A tryptophan in a loop is the landmark of this site on a DUF4019 domain-containing protein from a Gammaproteobacteria bacterium. The site also takes in strands bearing both nonpolar and polar side chains, and a helical region rich in glutamate.

The target's sequence is: MEPIAVSRVSRRWGAKALAGAVLGTALWLLAGCGESNPEAERAAVAATVPILERLDAGDYDAVHAAASPFLKDEVPHDEWLAEVQALRGPLGAHESRAVGNTTYVNNPWGAPKGEYVIVSYDSRWQNGIIHENLSMQRQPNGAWRLAGYHAQQQ

The starting design, an 87-residue helical minibinder, is: MDELEGYSSKELKFIMIMMYSRMRRRARRKIKKASDEVKEKVESVLDSMESLMNFIVNSNTDDKKLYIGLFMILRKLIERLVEIFEQ

Co-folded model of the target and the binder:
Amino acid sequence: MEPIAVSRVSRRWGAKALAGAVLGTALWLLAGCGESNPEAERAAVAATVPILERLDAGDYDAVHAAASPFLKDEVPHDEWLAEVQALRGPLGAHESRAVGNTTYVNNPWGAPKGEYVIVSYDSRWQNGIIHENLSMQRQPNGAWRLAGYHAQQQ
Amino acid sequence: MDELEGYSSKELKFIMIMMYSRMRRRARRKIKKASDEVKEKVESVLDSMESLMNFIVNSNTDDKKLYIGLFMILRKLIERLVEIFEQ
Repeated sequence: MEPIAVSRVSRRWGAKALAGAVLGTALWLLAGCGESNPEAERAAVAATVPILERLDAGDYDAVHAAASPFLKDEVPHDEWLAEVQALRGPLGAHESRAVGNTTYVNNPWGAPKGEYVIVSYDSRWQNGIIHENLSMQRQPNGAWRLAGYHAQQQ
Repeated sequence: MDELEGYSSKELKFIMIMMYSRMRRRARRKIKKASDEVKEKVESVLDSMESLMNFIVNSNTDDKKLYIGLFMILRKLIERLVEIFEQ
């Protein structure tokens, strides 16, 4: 029953804050504002690229097959297909995507112990703009696999 | 909730998104064979949870006290779902 919220005005200013990031990084370290792990974040972002390409190509089976055991246990194959189709189908053609934020989380509440990186994307589609969040989970062998896919229209 | 104070605002948003997604999925599984009355009660709570999540996702503030408060509301809504299923 959720209506698709379509905004004809899209802001591209998120990438324009590059000069401020250097000073902010130093303040974050001094303030102790949560953990950061730039190497893990970069590796996780890189791992999302082929996942998103497969999702955009409609190859949902392949994405689920390659996902972490945690995702497979939480979202059986048929539910995965139904959920991603219901979410992405009404959006029409995918147009563009930009990395928003990355967030390193160690041992998050309510999930298996371990390292996670949440990669957030601002994603433009024919029929809407959404926030795509890919939760990436570090595997015992060091690889990053999909552990959650969450999107919200607005 | 001193435990929640150890998370950043970004971490709290992620945790709430994950809690919502998992509970919504579980609730929809449970109501497939439920009575119309139970379905209506569950859908009402899920609608409230969805409205809360729309606010959380579209919020750009770094106010951690706000996100902790929203977490408590989300948890109460989840508890309501559990109560409905235990009837």

Every structure and effect on binding described here is computed, and none is measured in a laboratory.

At the start, the binder's second helix supplies most of the contacts, reaching the target's Trp109, strands and glutamates. Each trial edits the current lead, the best design so far, and is compared with it.

What does Glu11Gln/Ile17Leu do to the second helix, where Glu11 rests on the target's Val105 and Ile17 on its His150? The variant comes out ahead in the prediction, and both edits are kept. The binder shifts, Gln11 adds hydrogen bonds to the target's backbone at Gly34 and Tyr104, and Leu17 reaches Asn133 as well as His150. Either edit could account for the gain.

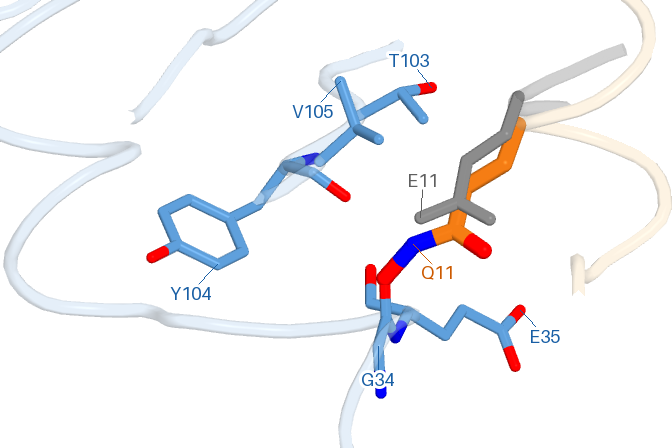
Glu11Gln beside the target's Gly34, Tyr104 and Val105, with the old side chain gray, the new one orange and target residues blue. In every panel, a dashed line is a polar contact in that particular model; the description keeps to bonds found in a majority of the models.

How does Tyr20Val/Arg22Gln fare, given that Tyr20 has no steady contact while Arg22 touches the target's Phe70, forms a salt bridge with Glu74 and hydrogen-bonds to the Gly110 backbone? It underperforms in silico. The binder can no longer be placed reliably, plausibly because neutral glutamine cannot replace the salt bridge, though Val20 may contribute.

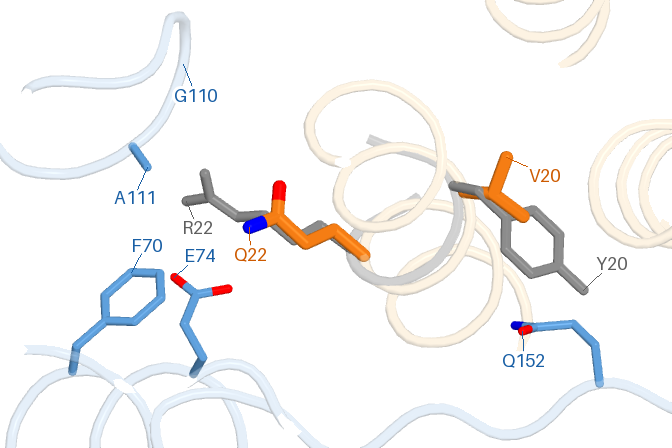
Tyr20Val/Arg22Gln overlaid on the earlier pose, near the target's Phe70, Glu74, Gly110 and Gln152.

What about Arg22Gly/Arg25Ile, which replaces that same arginine and another that lies against the target's Val75 and pairs with Glu83? This variant is inferior by the score, and its placement is uncertain. Losing positive charge opposite the glutamates is a likely cause, and glycine may also loosen the helix.

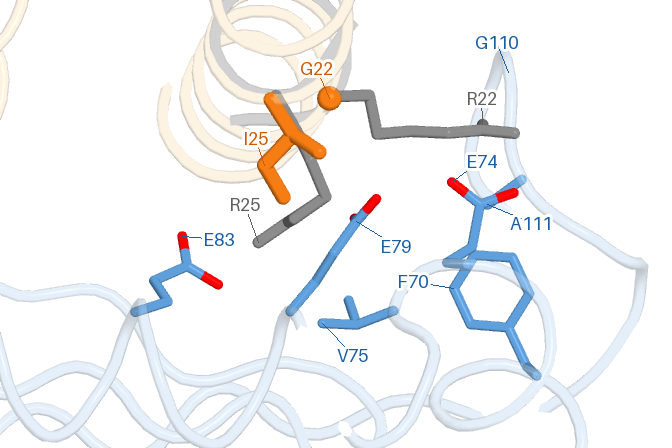
Arg22Gly/Arg25Ile overlaid on the earlier pose, near the target's Glu74, Val75 and Glu83.

Binder Leu17 touches the target's Asn133 and His150, while binder Arg29 pairs with Glu79 and bonds to the Glu74 backbone, so what follows from Leu17His/Arg29Asn? The design comes out far behind in the prediction. No dependable pose emerges, perhaps because one edit puts a polar ring at a packing position and the other removes a salt bridge.

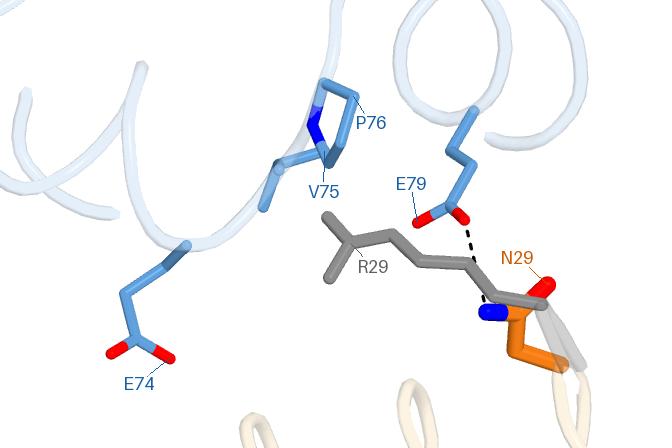
Arg29Asn beside the target's Glu74, Val75, Pro76 and Glu79.

Binder Lys10 leans on the target's Thr103, so what does Lys10Asn alone do? It outperforms the current lead in silico and is carried forward. Asn10 leans on the same threonine, so the contacts do not explain the gain.

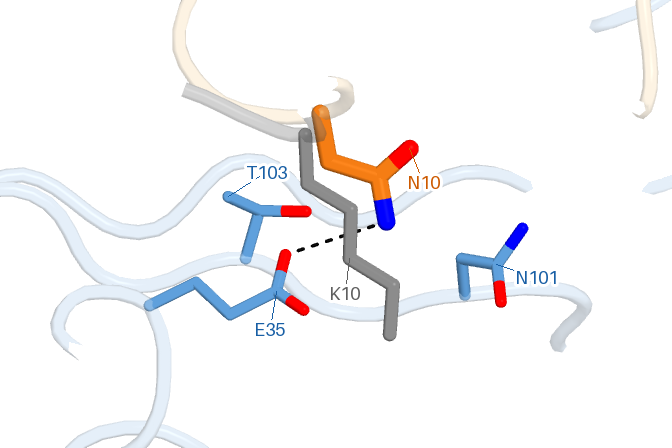
Lys10Asn beside the target's Glu35, Asn101 and Thr103.

What happens with Arg29Lys/Asn54Leu, which changes the partner of the target's Glu79 and a third-helix residue that only grazes its Gln152 and Gln153? The result is far inferior by the score. Lys29 scarcely reaches Glu79, Leu54 meets the target's Gly14, and the shifted binder loses contacts with His131 and Gln153. Charge alone may not substitute for arginine's reach and hydrogen bonding, or the leucine may favor a different pose.

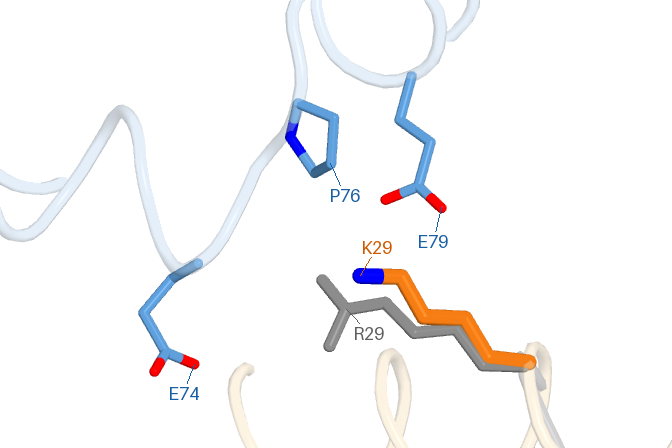
Arg29Lys near the target's Glu74, Pro76 and Glu79, with the old binder overlaid on the new pose.

Does Tyr20Phe matter, when the binder's tyrosine only brushes the target's Gln152? The two designs come out about level in the prediction, and the current lead stays. Phe20 has no steady contact, suggesting that the hydroxyl contributes little here.

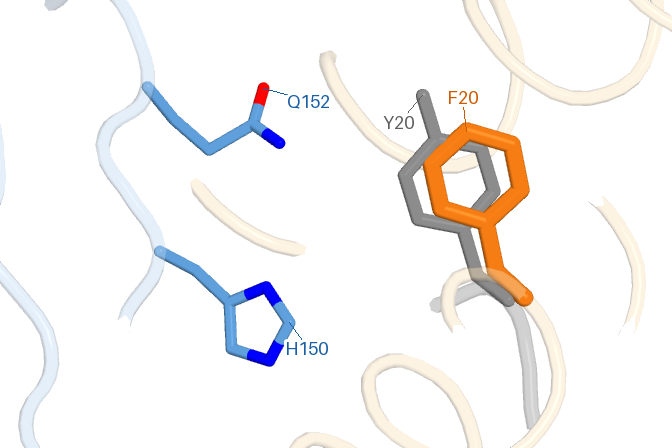
Tyr20Phe beside the target's His150 and Gln152.

How does Ser9Val/Val57Met compare, with binder Ser9 lacking a steady partner and third-helix Val57 touching the target's His131 and Gln152? It is superior by the score and becomes the current lead. The pose shifts, with Met57 against Gln152 and Val9 still unpartnered, so the contacts offer no clear reason.

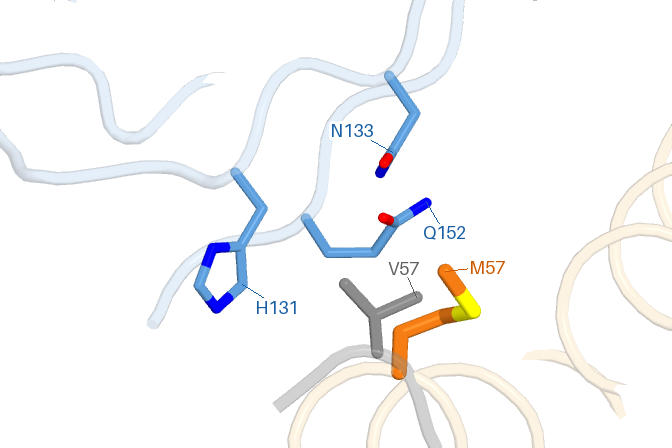
Val57Met beside the target's His131, Asn133 and Gln152.

Binder Phe14 nestles among the target's Val105, Pro108, Tyr116 and Ile118, and binder Met57 touches Gln152, so what comes of Phe14Leu/Met57His? It underperforms by a wide margin in silico. In a shifted pose, Leu14 touches only Thr103 and Ile118, while His57 meets His131 and Gln152. Leucine probably fills the nonpolar patch less well than the ring, although the histidine may share the blame.

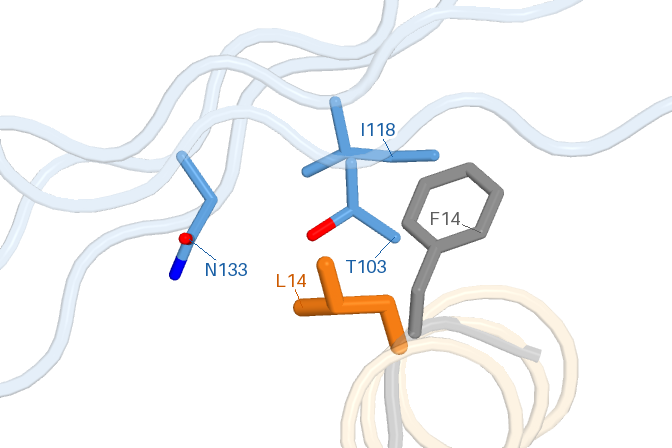
Phe14Leu near the target's Thr103 and Ile118, with the old binder overlaid on the new pose.

What of Tyr7Phe/Arg22Met, where the binder's loop tyrosine lies against the target's Trp109 and bonds to its backbone, and the arginine pairs with Glu74? The prediction puts it far behind, with no trustworthy placement. Both edits keep bulk but remove polar groups, suggesting that bulk is not enough at one or both positions.

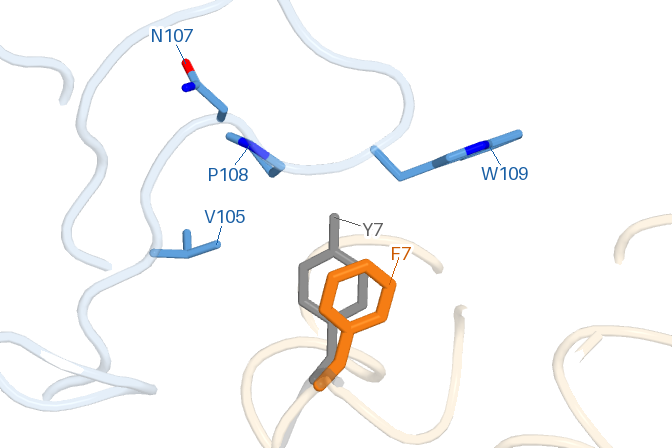
Tyr7Phe overlaid on the earlier pose, near the target's Pro108 and Trp109.

Binder Ser8 has no steady contact, and Gln11 bonds to the target's backbone at Gly34 and Tyr104, so where does Ser8Asn/Gln11Glu land? It comes out ahead in the prediction, and both edits are adopted. The restored Glu11 only skims Val105, and the shifted binder loses some contact with Trp109. However, Asn8 now rests on Gly34, and binder Asn10 bonds to the backbone of Glu35 and Tyr104. Asn10 seems to take over the glutamine's role, a hint that a residue's value depends on its neighbors.

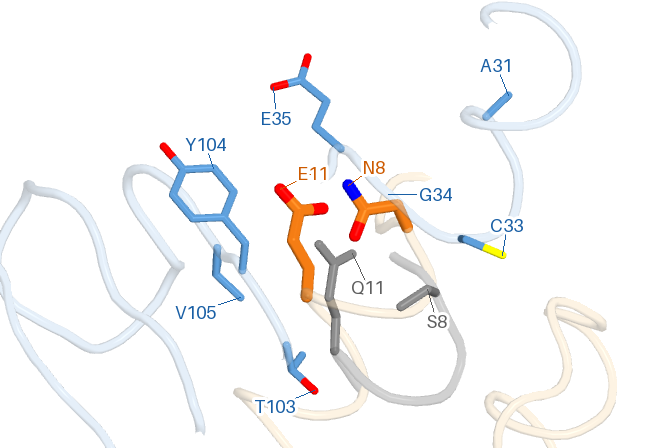
Ser8Asn/Gln11Glu beside the target's Gly34, Glu35, Tyr104 and Val105.

What does Leu4Val/Glu86Ala do in the binder's first and fourth helices, where neither residue steadily touches the target? It is roughly equal by the score and is not kept. The pose shifts, but neither replacement finds a partner, which probably explains the lack of effect.

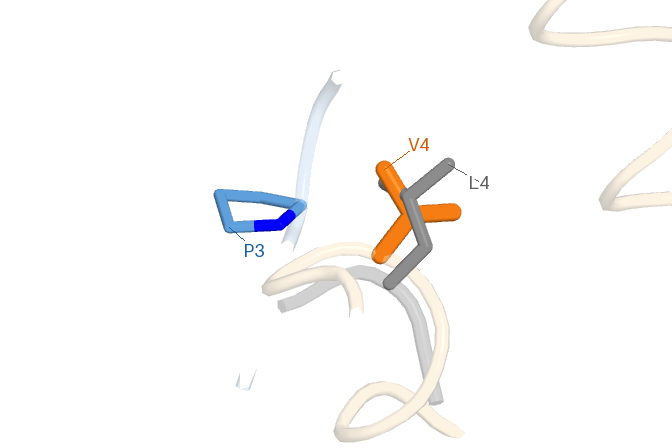
Leu4Val near the target's Pro3, with the old binder overlaid on the new pose.

And Glu50Asp/Arg75Met, where binder Glu50 touches the target's Gln152 and bonds to the Gln153 backbone, while fourth-helix Arg75 has no steady contact? This pair underperforms in silico. Asp50 hardly reaches Gln152, and the backbone bond disappears as the pose shifts. Aspartate may simply be too short, though an effect of Met75 cannot be excluded.

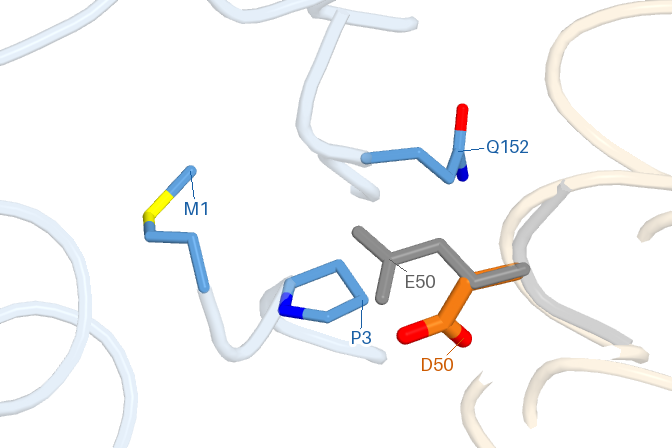
Glu50Asp near the target's Met1, Pro3 and Gln152, with the old binder overlaid on the new pose.

Binder Asn58 hydrogen-bonds to the target's His131, and binder Lys64 has no steady partner, so how does Asn58Ser/Lys64Asn perform? It about matches the current lead in silico, and the edits are set aside. Ser58 only brushes Asn101 and His131, but binder Ser21 gains a bond to His150 and binder Asn60 settles against Asn101, which may compensate.

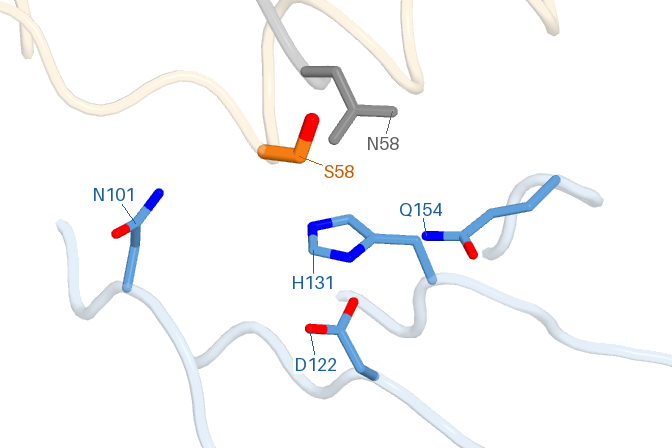
Asn58Ser beside the target's Asn101 and His131.

What does Tyr20Phe/Met57Glu bring, now that Tyr20 touches the target's His150 and Met57 lies on its Ile118 and Asn133, with a backbone bond to Asn101? By the score, it is far inferior. Phe20 keeps the His150 contact, but Glu57 makes only glancing contacts in a shifted pose. Since Tyr20Phe alone made little difference earlier, the likelier cause is a charge placed beside nonpolar Ile118.

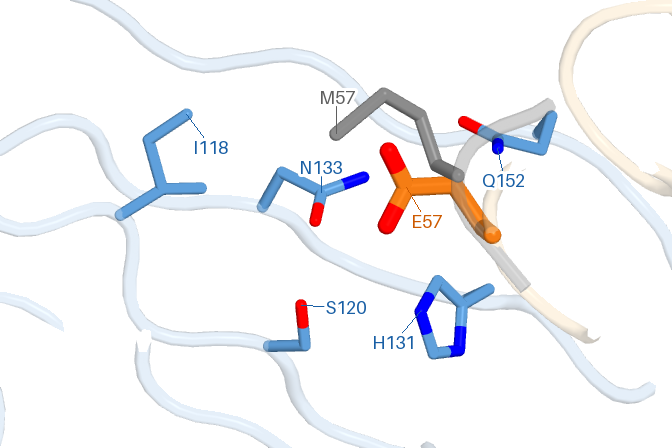
Met57Glu beside the target's Ile118, His131, Asn133 and Gln152.

What is the effect of Asp62Lys, a charge reversal at a binder loop residue touching the target's Cys33? The prediction is about even, so Asp62 stays. Lys62 has no steady partner, which suggests that this contact is dispensable.

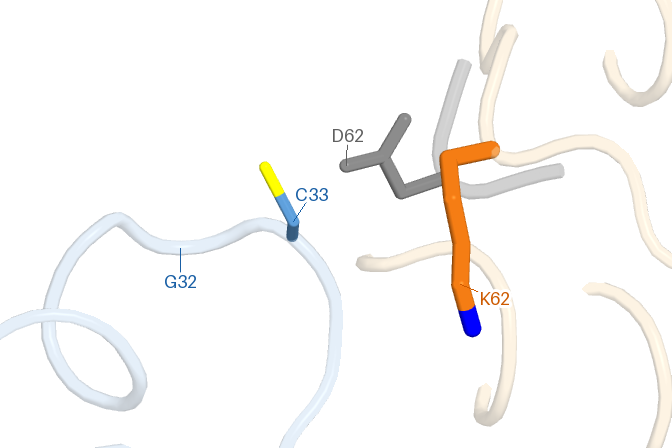
Asp62Lys beside the target's Gly32 and Cys33.

Binder Val9 now rests on the target's Gly32 and Cys33 with a backbone bond to Gly32, and binder Asn60 bonds to Asn101, so what does Val9Pro/Asn60Lys do? It comes out behind in the prediction. Pro9 loses those contacts, and Lys60 touches Asn101 without bonding. Proline has no backbone amide hydrogen to donate, a plausible cause, but either loss could matter.

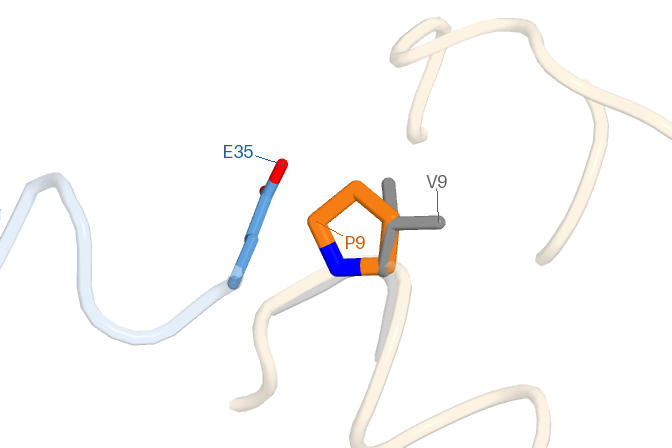
Val9Pro near the target's Glu35, with the old binder overlaid on the new pose.

How does Leu17His/Ser59Asp turn out, with Leu17 against the target's Ile118 and His150, and the backbone of binder loop residue Ser59 bonded to Asn101? It underperforms heavily in silico. His17 keeps only Ile118, Asp59 loses the bond, and the third helix gives up contacts with Asn133, Gln152 and Gln153. Both variants carrying His17 fall far behind, which points to a preference for a nonpolar side chain, though neither isolates it.

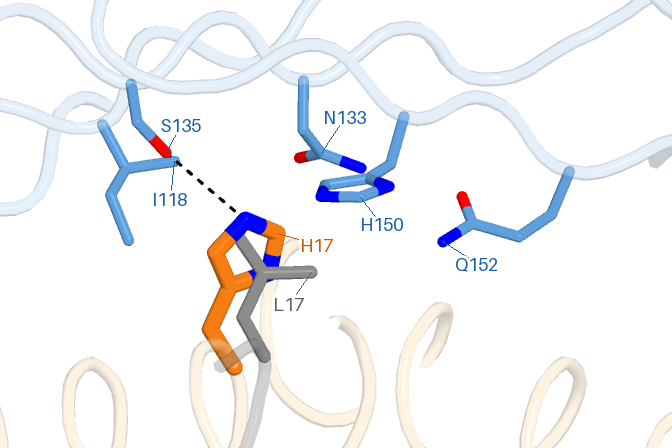
Leu17His beside the target's Ile118, Asn133 and His150.

The best design overall is the lead established by Ser8Asn/Gln11Glu, which comes out far ahead of the start in the prediction and has a confidently modelled interface. Its net edits are Ser8Asn/Ser9Val/Lys10Asn/Ile17Leu/Val57Met.

Its sequence is: MDELEGYNVNELKFIMLMMYSRMRRRARRKIKKASDEVKEKVESVLDSMESLMNFIMNSNTDDKKLYIGLFMILRKLIERLVEIFEQ

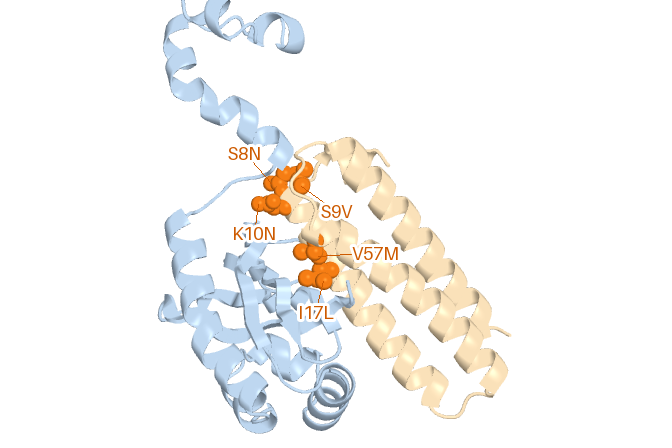
The final complex, with the target pale blue, the binder pale orange and side chains that differ from the start as orange spheres.

Against this target, the predictions favor a nonpolar center on the binder: an aromatic ring at 14, an aliphatic side chain at 17 and methionine at 57, all meeting the target's Ile118. Beside it, they favor arginines at 22, 25 and 29, facing the target's Glu74, Glu83 and Glu79 respectively. Around the edges, binder Tyr7 lies against Trp109, while the Val9 backbone, Asn10 and Glu50 hydrogen-bond to the target's backbone. Binder positions 4, 20, 58, 62, 64 and 86 tolerate at least some change.

Most of the evidence comes from paired edits, so the roles of single positions remain inferences. With that caution, the predictions favor designs that avoid replacing the interface arginines, shrinking Phe14 or Glu50, or introducing histidine at 17, glutamate at 57 or proline at 9.